# Mutating an antibody Fv against a topoisomerase zinc finger domain

The target is a Bacilli protein containing a DNA topoisomerase type IA zinc finger domain, and the sequence used may be only one domain of it: MIGTCPKCQHHIVDKGEFLGCDNYPECKFTLPKKWSGKTIPKKNIQELLEKGTTSEIKGFKSKKGKNFNAKLKIVENRVTFDFDK

The starting binder is an antibody Fv with a heavy chain (HC) and a light chain (LC): VH: EVQLQESGPSLVKPSQTLSLTCSVTGDSITYLLRSWIRKFPGNKLEYMGYIDSDGKKKYHPSLKSRISITRDTSKNQHYLQLSSVTTEDTATYYCANAAFVYWGEGTLVTVSA VL: DIVLTQSPATLSVTPGDSVSLSCRASQSVSKYLHWYQQKSHESPRLLIKYASQSSSGIPSRFSGSGSGTDFTLSINSVETEDFGMYFCQQTTNFPFTFGGGTKLEIK

This is the structural model for those sequences.
Amino acid sequence: MIGTCPKCQHHIVDKGEFLGCDNYPECKFTLPKKWSGKTIPKKNIQELLEKGTTSEIKGFKSKKGKNFNAKLKIVENRVTFDFDK
Amino acid sequence: EVQLQESGPSLVKPSQTLSLTCSVTGDSITYLLRSWIRKFPGNKLEYMGYIDSDGKKKYHPSLKSRISITRDTSKNQHYLQLSSVTTEDTATYYCANAAFVYWGEGTLVTVSA
Amino acid sequence: DIVLTQSPATLSVTPGDSVSLSCRASQSVSKYLHWYQQKSHESPRLLIKYASQSSSGIPSRFSGSGSGTDFTLSINSVETEDFGMYFCQQTTNFPFTFGGGTKLEIK
């Protein structure tokens, strides 16, 4: 049990390859376990589910292999990088 | 920091429509679903319903004929309307996010002649 | 609707006492039972989620236990800031319902 579904307030559970709502198929909300090749720490998954955004996560890699740090957010039920200050 | 603030009239006459606004700062109402909850005199809490990030709504069955939850994403606000109110609708009204981590301060609405 | 019955309705204690608050569900809610604190003139504060998981920033003296229909919130060594109302909530089935509350007050 990972946390509360941000779309229907049922529960987010581990579906193996991804995290998904246990109210499927009525609710089709999912989260990836990895973003930009990095496994998202459980703490940050919980922040996404509770607040819609994370604290800064270290150690993402760009397509050219450069390390960078960033926050994540949920926009329209999808994970994206949050570069806003 | 995320802040939620309810606003609207504190006094409403019976048979009128109760209308409240939840203004959100530090967060987008499109990230997570948005809920309305009320607390009656005597400390009874009732989950009234929600509007999700896609605009889909779900209402407590006892309120379904009288309740409307809407939003304006450009203003980062969501709204509660409750029609045909009676004195039984006197309560403190709260808005909250999906995980109930962020709540507004609450606004007391009294329904009285 | 799932009915949550909290007991006792009022609990009078001296700071330093340890207490337990009960929440009983009319049917199984598995572990989808949450606890809130509400102090005078404040909004509800999530203390315990999923029966036993502490919410962020909650003092360790608060703990939760139970599954199915019987749940307990425990406060080890009550502090003066703990006085107020405590509510349980289930999120197994919509409409999500709250218990009637337990008032924790100074003896």

The site takes in the target's N-terminal stretch from Met1 to His11, the helical residues around Glu50, and a strand and loop from Ile74 to Asn77. Binder residues always carry HC or LC and are numbered sequentially along each chain, without an antibody numbering scheme. Residues with no prefix belong to the target.

All structures and binding outcomes here come from computation, and none has been measured. Each variant adds one mutation to the parent sequence, meaning the best design so far, and is compared with it. At the outset the parent is the starting Fv, which the model cannot place on the target with confidence.

## CDR-H1, CDR-L1 and CDR-L2

HC Leu33 to Trp, in CDR-H1, is predicted to be harmful. Neither the parent nor the variant has a reliable binding mode, so contacts cannot explain the result. The much larger indole ring may be hard to fit into this loop, and the leucine stays.

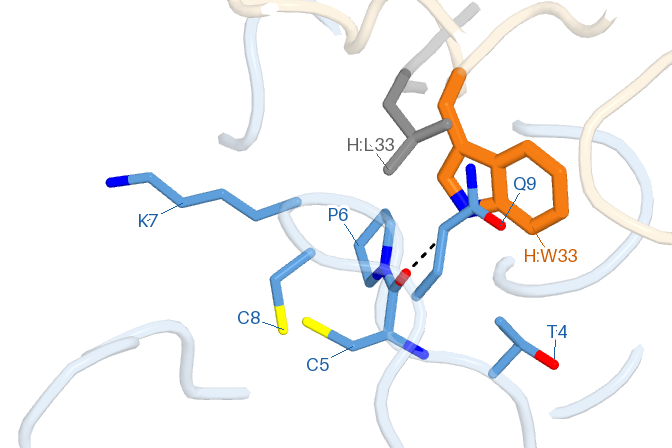
HC Leu33 to Trp near target residues Thr4 to Gln9, with the old side chain in gray, the new one in orange and the target's residues in blue. Here and below, any dashes link polar atoms that lie close in one sampled model; the discussion ignores those that don't recur across predictions.

LC Tyr32 to Phe, in CDR-L1, is predicted to be harmless. The variant settles with the phenyl ring against Met1 and His11, but ranks level with the parent. The tyrosine hydroxyl seems to matter little at this stage. A tie does not replace the parent, so tyrosine is kept.

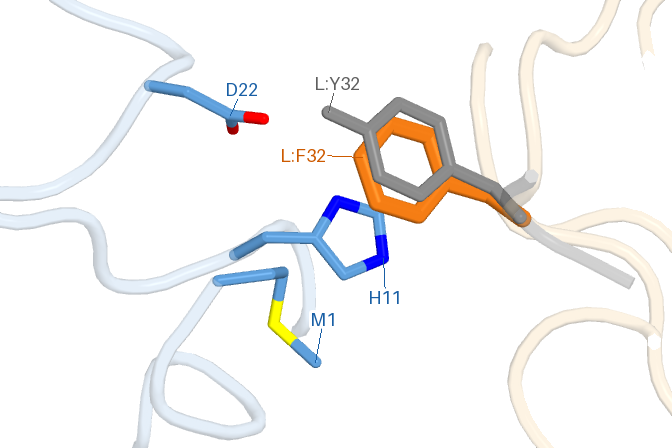
LC Tyr32 to Phe, shown with Met1, His11 and Asp22.

Back in CDR-H1, HC Tyr31 to His is predicted to be tolerated, with no real change. Swapping one polar aromatic ring for a smaller one leaves the Fv's position as uncertain as before, so there are no contacts to compare.

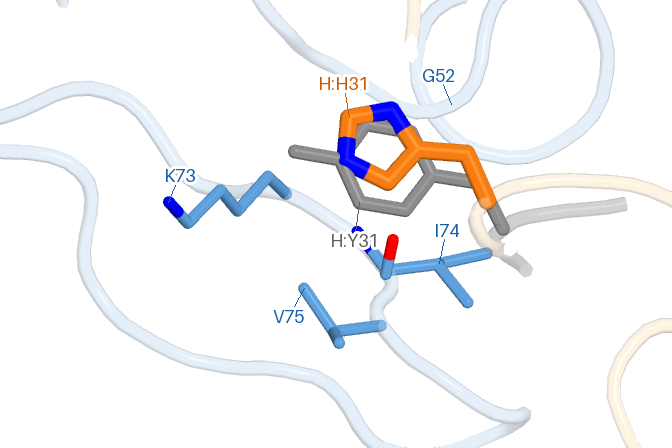
HC Tyr31 to His, shown with Gly52, Lys73, Ile74 and Val75.

The CDR-L2 mutation LC Tyr50 to Thr is predicted to be harmless, and it is not adopted. The short threonine rests against Met1. Because the parent has no settled binding mode, this tie says little about what tyrosine could contribute in a well-formed interface.

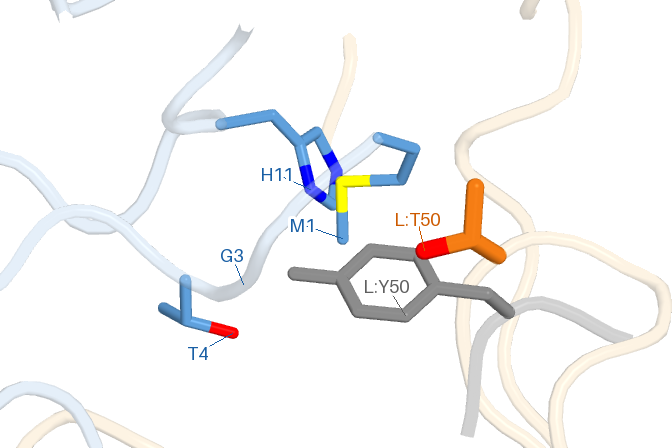
LC Tyr50 to Thr, shown with Met1, Gly3, Thr4 and His11.

For HC Tyr31 to Thr, the prediction is a tolerated, neutral change. Threonine lies against Gly52 without bringing any advantage. Taken with the histidine variant, this suggests that the starting Fv does not depend on a large ring here. The parent sequence is still the starting one.

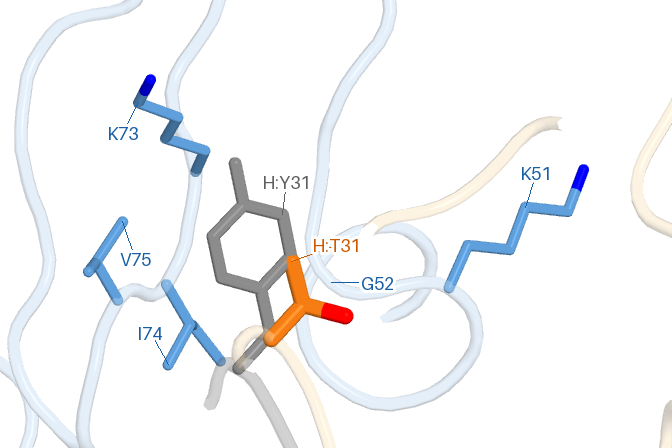
HC Tyr31 to Thr, shown with Lys51, Gly52, Ile74 and Val75.

## CDR-L3 and the target's N-terminal loop

LC Phe94 to His, in CDR-L3, is predicted to be strongly advantageous. The Fv now takes up a defined position on the target, yet the histidine itself only grazes Cys8 and His10. Such light contact does not account for so large a gain. A smaller, more polar ring may suit this edge of the site, or it may let the neighboring loops seat properly. This variant becomes the parent sequence, and later mutations can be read against its contacts.

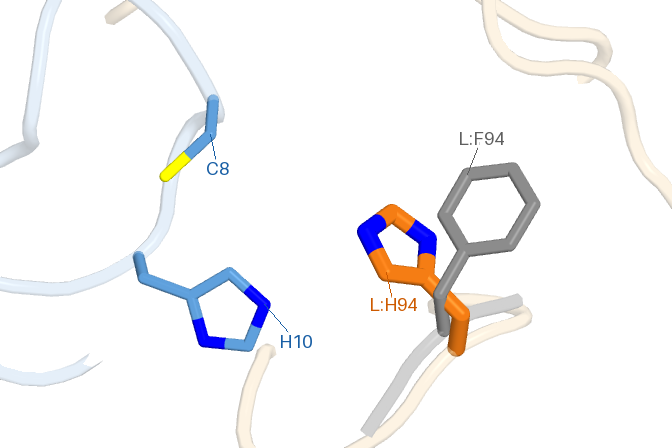
LC Phe94 to His, shown with Cys8 and His10.

## Along CDR-H1

HC Leu32 to Gln is predicted to be helpful. Leucine packs against Pro6, Lys51 and Gly52, whereas glutamine only brushes Pro6 and Lys51. The salt bridge from HC Asp52 to Lys7 also disappears, as does the hydrogen bond from LC Tyr50 to Thr4.

The contacts therefore do not explain the improvement. One possibility is that a polar amide is more comfortable than a hydrophobic side chain beside a lysine and exposed backbone. The glutamine is carried forward together with LC His94.

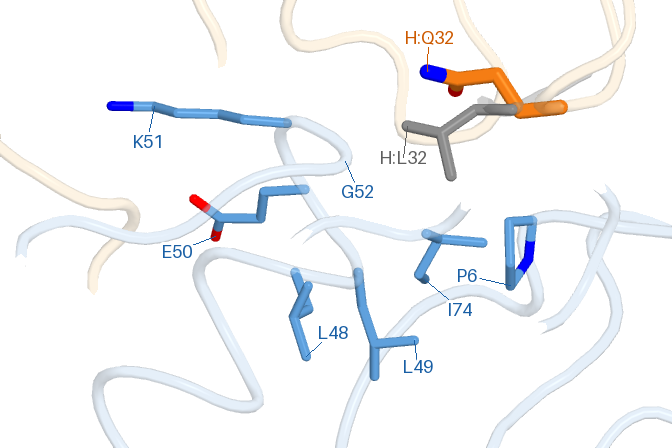
HC Leu32 to Gln, shown with Pro6, Ile74 and the stretch from Leu48 to Gly52.

At the end of the same loop, HC Ser35 to Tyr is predicted to be severely damaging. The small serine sits at the fringe of Gln9, and with tyrosine in its place the model no longer finds a dependable binding mode. This position usually lies low in the combining site, close to where the two chains meet. A bulky ring there probably takes up space needed by Gln9 or by the surrounding binder residues. Serine is retained.

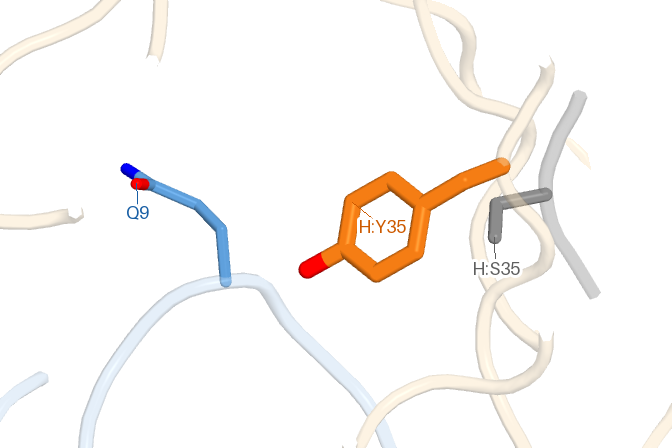
HC Ser35 to Tyr, shown with Gln9.

HC Tyr31 to Asp is predicted to be advantageous. Tyrosine packs on Val75. Aspartate keeps that contact and adds a hydrogen bond to the backbone of Glu76. A short carboxylate is a good acceptor for a backbone NH, which may be why it helps even beside an acidic target residue.

The histidine and threonine variants made no difference here, but they were built on a parent without a settled position, so they are not a direct comparison. HC Asp31 joins HC Gln32 and LC His94 in the parent sequence.

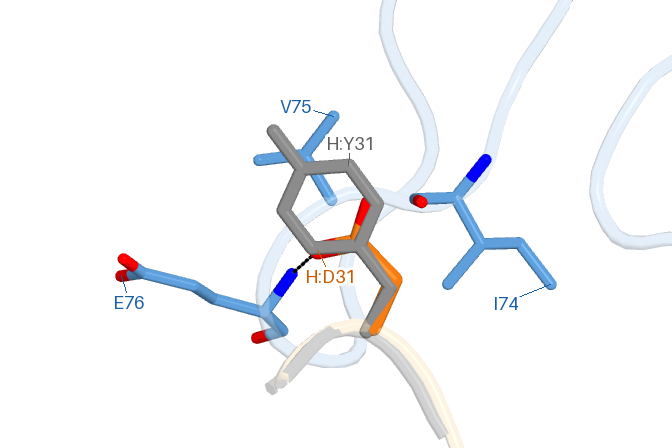
HC Tyr31 to Asp, shown with Ile74, Val75 and Glu76.

## CDR-L2 and the flanking loops

LC Tyr50 to Leu is predicted to be very harmful. In the current parent, the tyrosine packs against Met1, Gly3 and His11, and hydrogen bonds to both His11 and the backbone of Gly3. Leucine keeps only the packing on Met1. Nearby, LC Gln53 loses its hydrogen bond to the Met1 backbone, and LC Ser55 loses its bond to Glu50. New packing by HC Tyr47 and LC His94 on Gln9, and by LC Lys49 on Glu50, does not compensate.

The flat ring and hydroxyl appear to secure the target's N-terminus in a way that an aliphatic side chain cannot. Threonine also reached only Met1, and probably escaped a penalty because the earlier parent had no established interface to lose. The tyrosine stays.

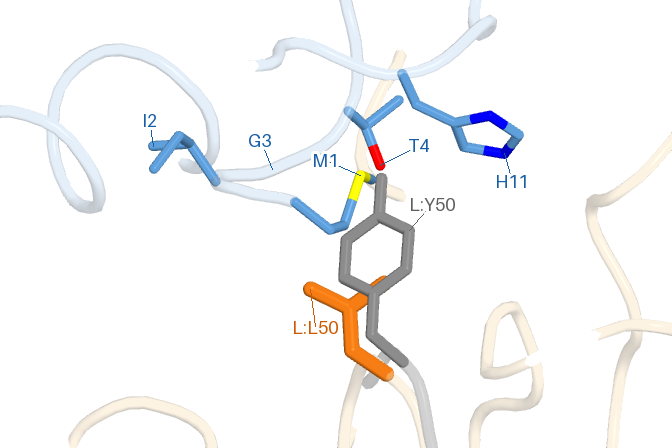
LC Tyr50 to Leu, shown with Met1 to Thr4 and His11.

In CDR-H1, HC Ser28 to Tyr is predicted to be tolerated, leaving the ranking about where it was. Neither side chain makes lasting contact with the target. An aromatic ring has little to offer when there is no surface within reach, and the parent is unchanged.

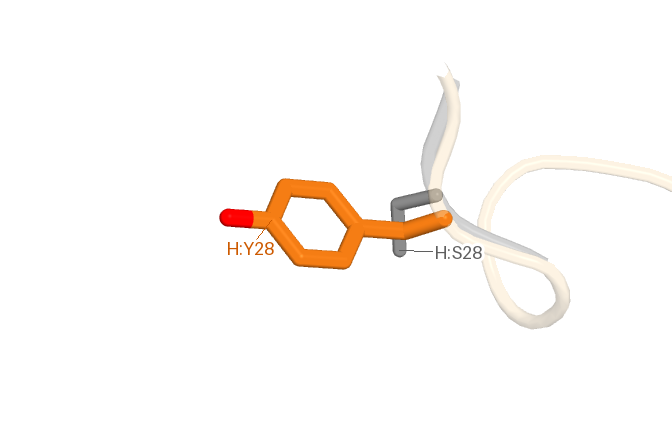
HC Ser28 to Tyr, with no target residue close enough to be drawn.

LC Lys31 to Ala, in CDR-L1, is predicted to be harmless. Like the lysine, the alanine stays clear of the target, so removing the positive charge costs no interaction. It gains none either, and lysine is kept.

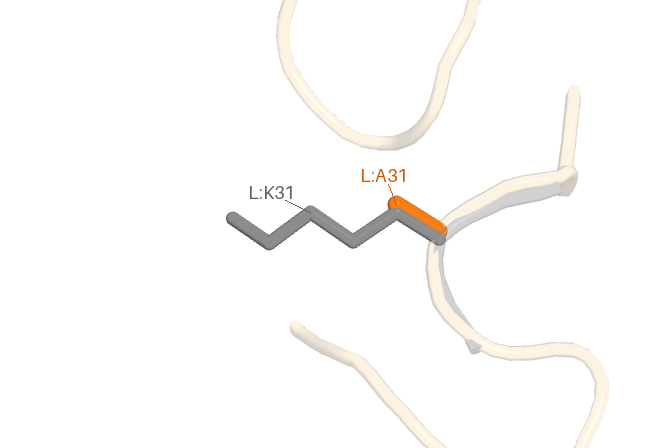
LC Lys31 to Ala, with no target residue near enough to show.

## CDR-H3 and CDR-H1 around Gln9 and Lys51

HC Tyr102 to Asp, in CDR-H3, is predicted to be highly damaging. Tyrosine packs against Lys51, and aspartate replaces that packing with a salt bridge to the same lysine. LC Tyr50 regains its hydrogen bond to Thr4, but HC Asp31 comes off Val75 and LC Ser55 no longer bonds to Glu50.

Pairing opposite charges looks attractive, but an exposed salt bridge competes with water and is often worth little. The ring probably does more by covering the lysine's hydrocarbon stem and supporting the loop. The mutation is dropped.

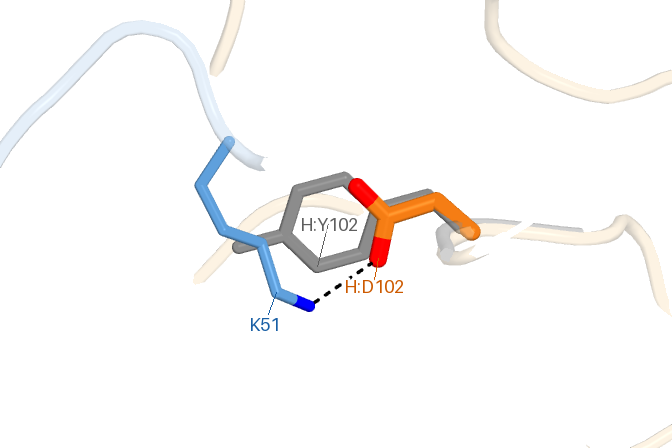
HC Tyr102 to Asp, shown with Lys51.

In the same loop, HC Phe100 to Val is predicted to be harmful. Phenylalanine packs on Gln9, which the shorter valine hardly reaches. A new hydrogen bond from LC Lys49 to the backbone of Ile2 does not make up the difference. Hydrophobic character alone seems insufficient here, and the size of the ring probably matters.

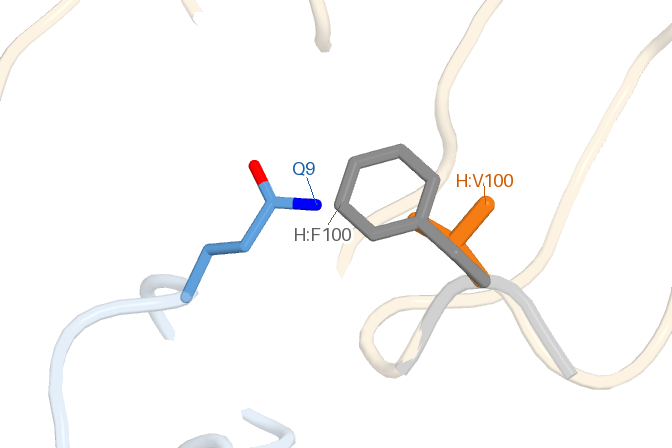
HC Phe100 to Val, shown with Gln9.

Over in CDR-H1, HC Leu33 to Ala is predicted to be damaging. Leucine packs on Cys8 and Gln9, while its backbone hydrogen bonds to that of Pro6. Alanine preserves the backbone bond and the Gln9 contact but loses Cys8. HC Tyr50 now packs on that cysteine, and HC Asp31 slips off Val75.

Since tryptophan also fared worse, though on the starting Fv, the position seems to prefer a medium-sized hydrophobic side chain. Leucine remains.

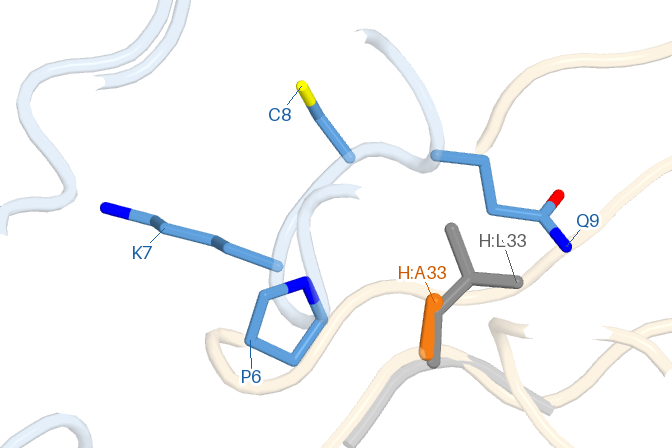
HC Leu33 to Ala, shown with Pro6, Lys7, Cys8 and Gln9.

HC Phe100 to Gln is predicted to be severely harmful. The glutamine hydrogen bonds to Gln9 in place of the ring's packing. HC Tyr47 gains packing on Gln9 and LC Tyr50 bonds to Thr4, but HC Val101 loses its contact with Lys51.

Valine and glutamine both give up the ring, and the polar replacement costs more. This suggests that the position needs nonpolar bulk, even though the target residue it faces is polar. Phenylalanine is kept.

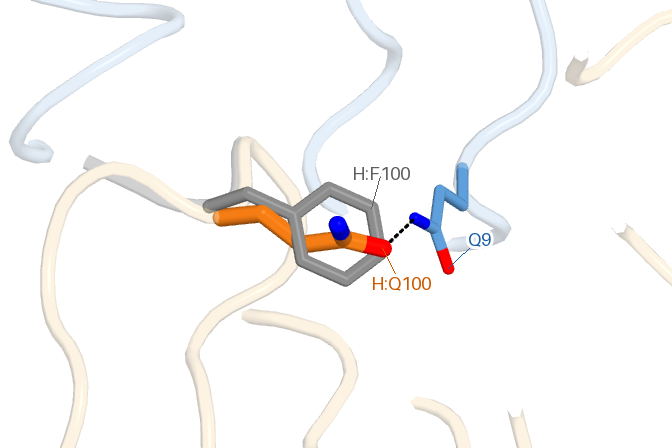
HC Phe100 to Gln, shown with Gln9.

## The whole interface

The best design carries HC Tyr31 to Asp, HC Leu32 to Gln and LC Phe94 to His. It is predicted to bind far better than the starting Fv, although the modelled interface is only moderately confident.

Its sequence is: VH: EVQLQESGPSLVKPSQTLSLTCSVTGDSITDQLRSWIRKFPGNKLEYMGYIDSDGKKKYHPSLKSRISITRDTSKNQHYLQLSSVTTEDTATYYCANAAFVYWGEGTLVTVSA VL: DIVLTQSPATLSVTPGDSVSLSCRASQSVSKYLHWYQQKSHESPRLLIKYASQSSSGIPSRFSGSGSGTDFTLSINSVETEDFGMYFCQQTTNHPFTFGGGTKLEIK

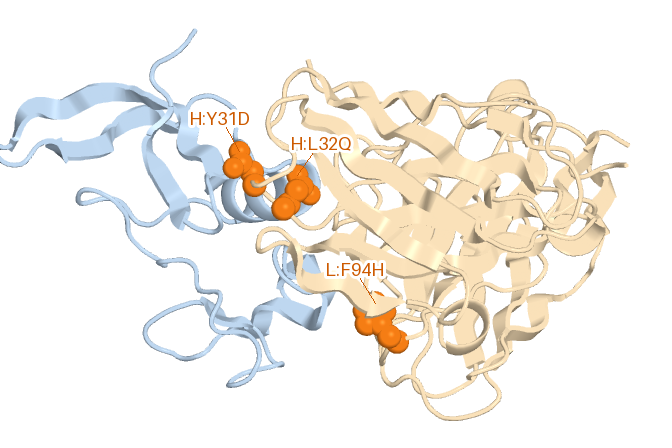
The whole final complex, with the target in pale blue, the binder in pale orange and the side chains that differ from the start as orange spheres.

## What this target wants from a binder

Around Pro6, Cys8 and Gln9, the predictions favor a close, largely hydrophobic fit: leucine at HC 33, an aromatic ring at HC 100 and a small residue at HC 35. LC Phe96 also packs on Gln9, while HC Tyr47 and the backbone of HC Ala98 hydrogen bond to it, though these three positions were not varied.

At Met1, Gly3 and His11, they favor tyrosine at LC 50, which supplies both packing and hydrogen bonds, with LC Tyr32 alongside. At Lys51, they favor the ring of HC Tyr102. In the model, Glu50 is held by a salt bridge from LC Lys49 and hydrogen bonds from LC Ser55 and LC Ser56, and Lys7 pairs with HC Asp54, all untested by mutation.

At the edges, the predictions favor polar residues: histidine at LC 94, glutamine at HC 32 and aspartate at HC 31, where it reaches the Glu76 backbone. The mutations tried at HC 28 and LC 31, away from the target, make little difference.

The predictions argue against adding bulk at HC 33 or HC 35, shrinking HC Leu33, and removing the rings of LC Tyr50, HC Phe100 or HC Tyr102. At those last two positions, a new hydrogen bond or salt bridge is a poor trade for the aromatic packing it replaces.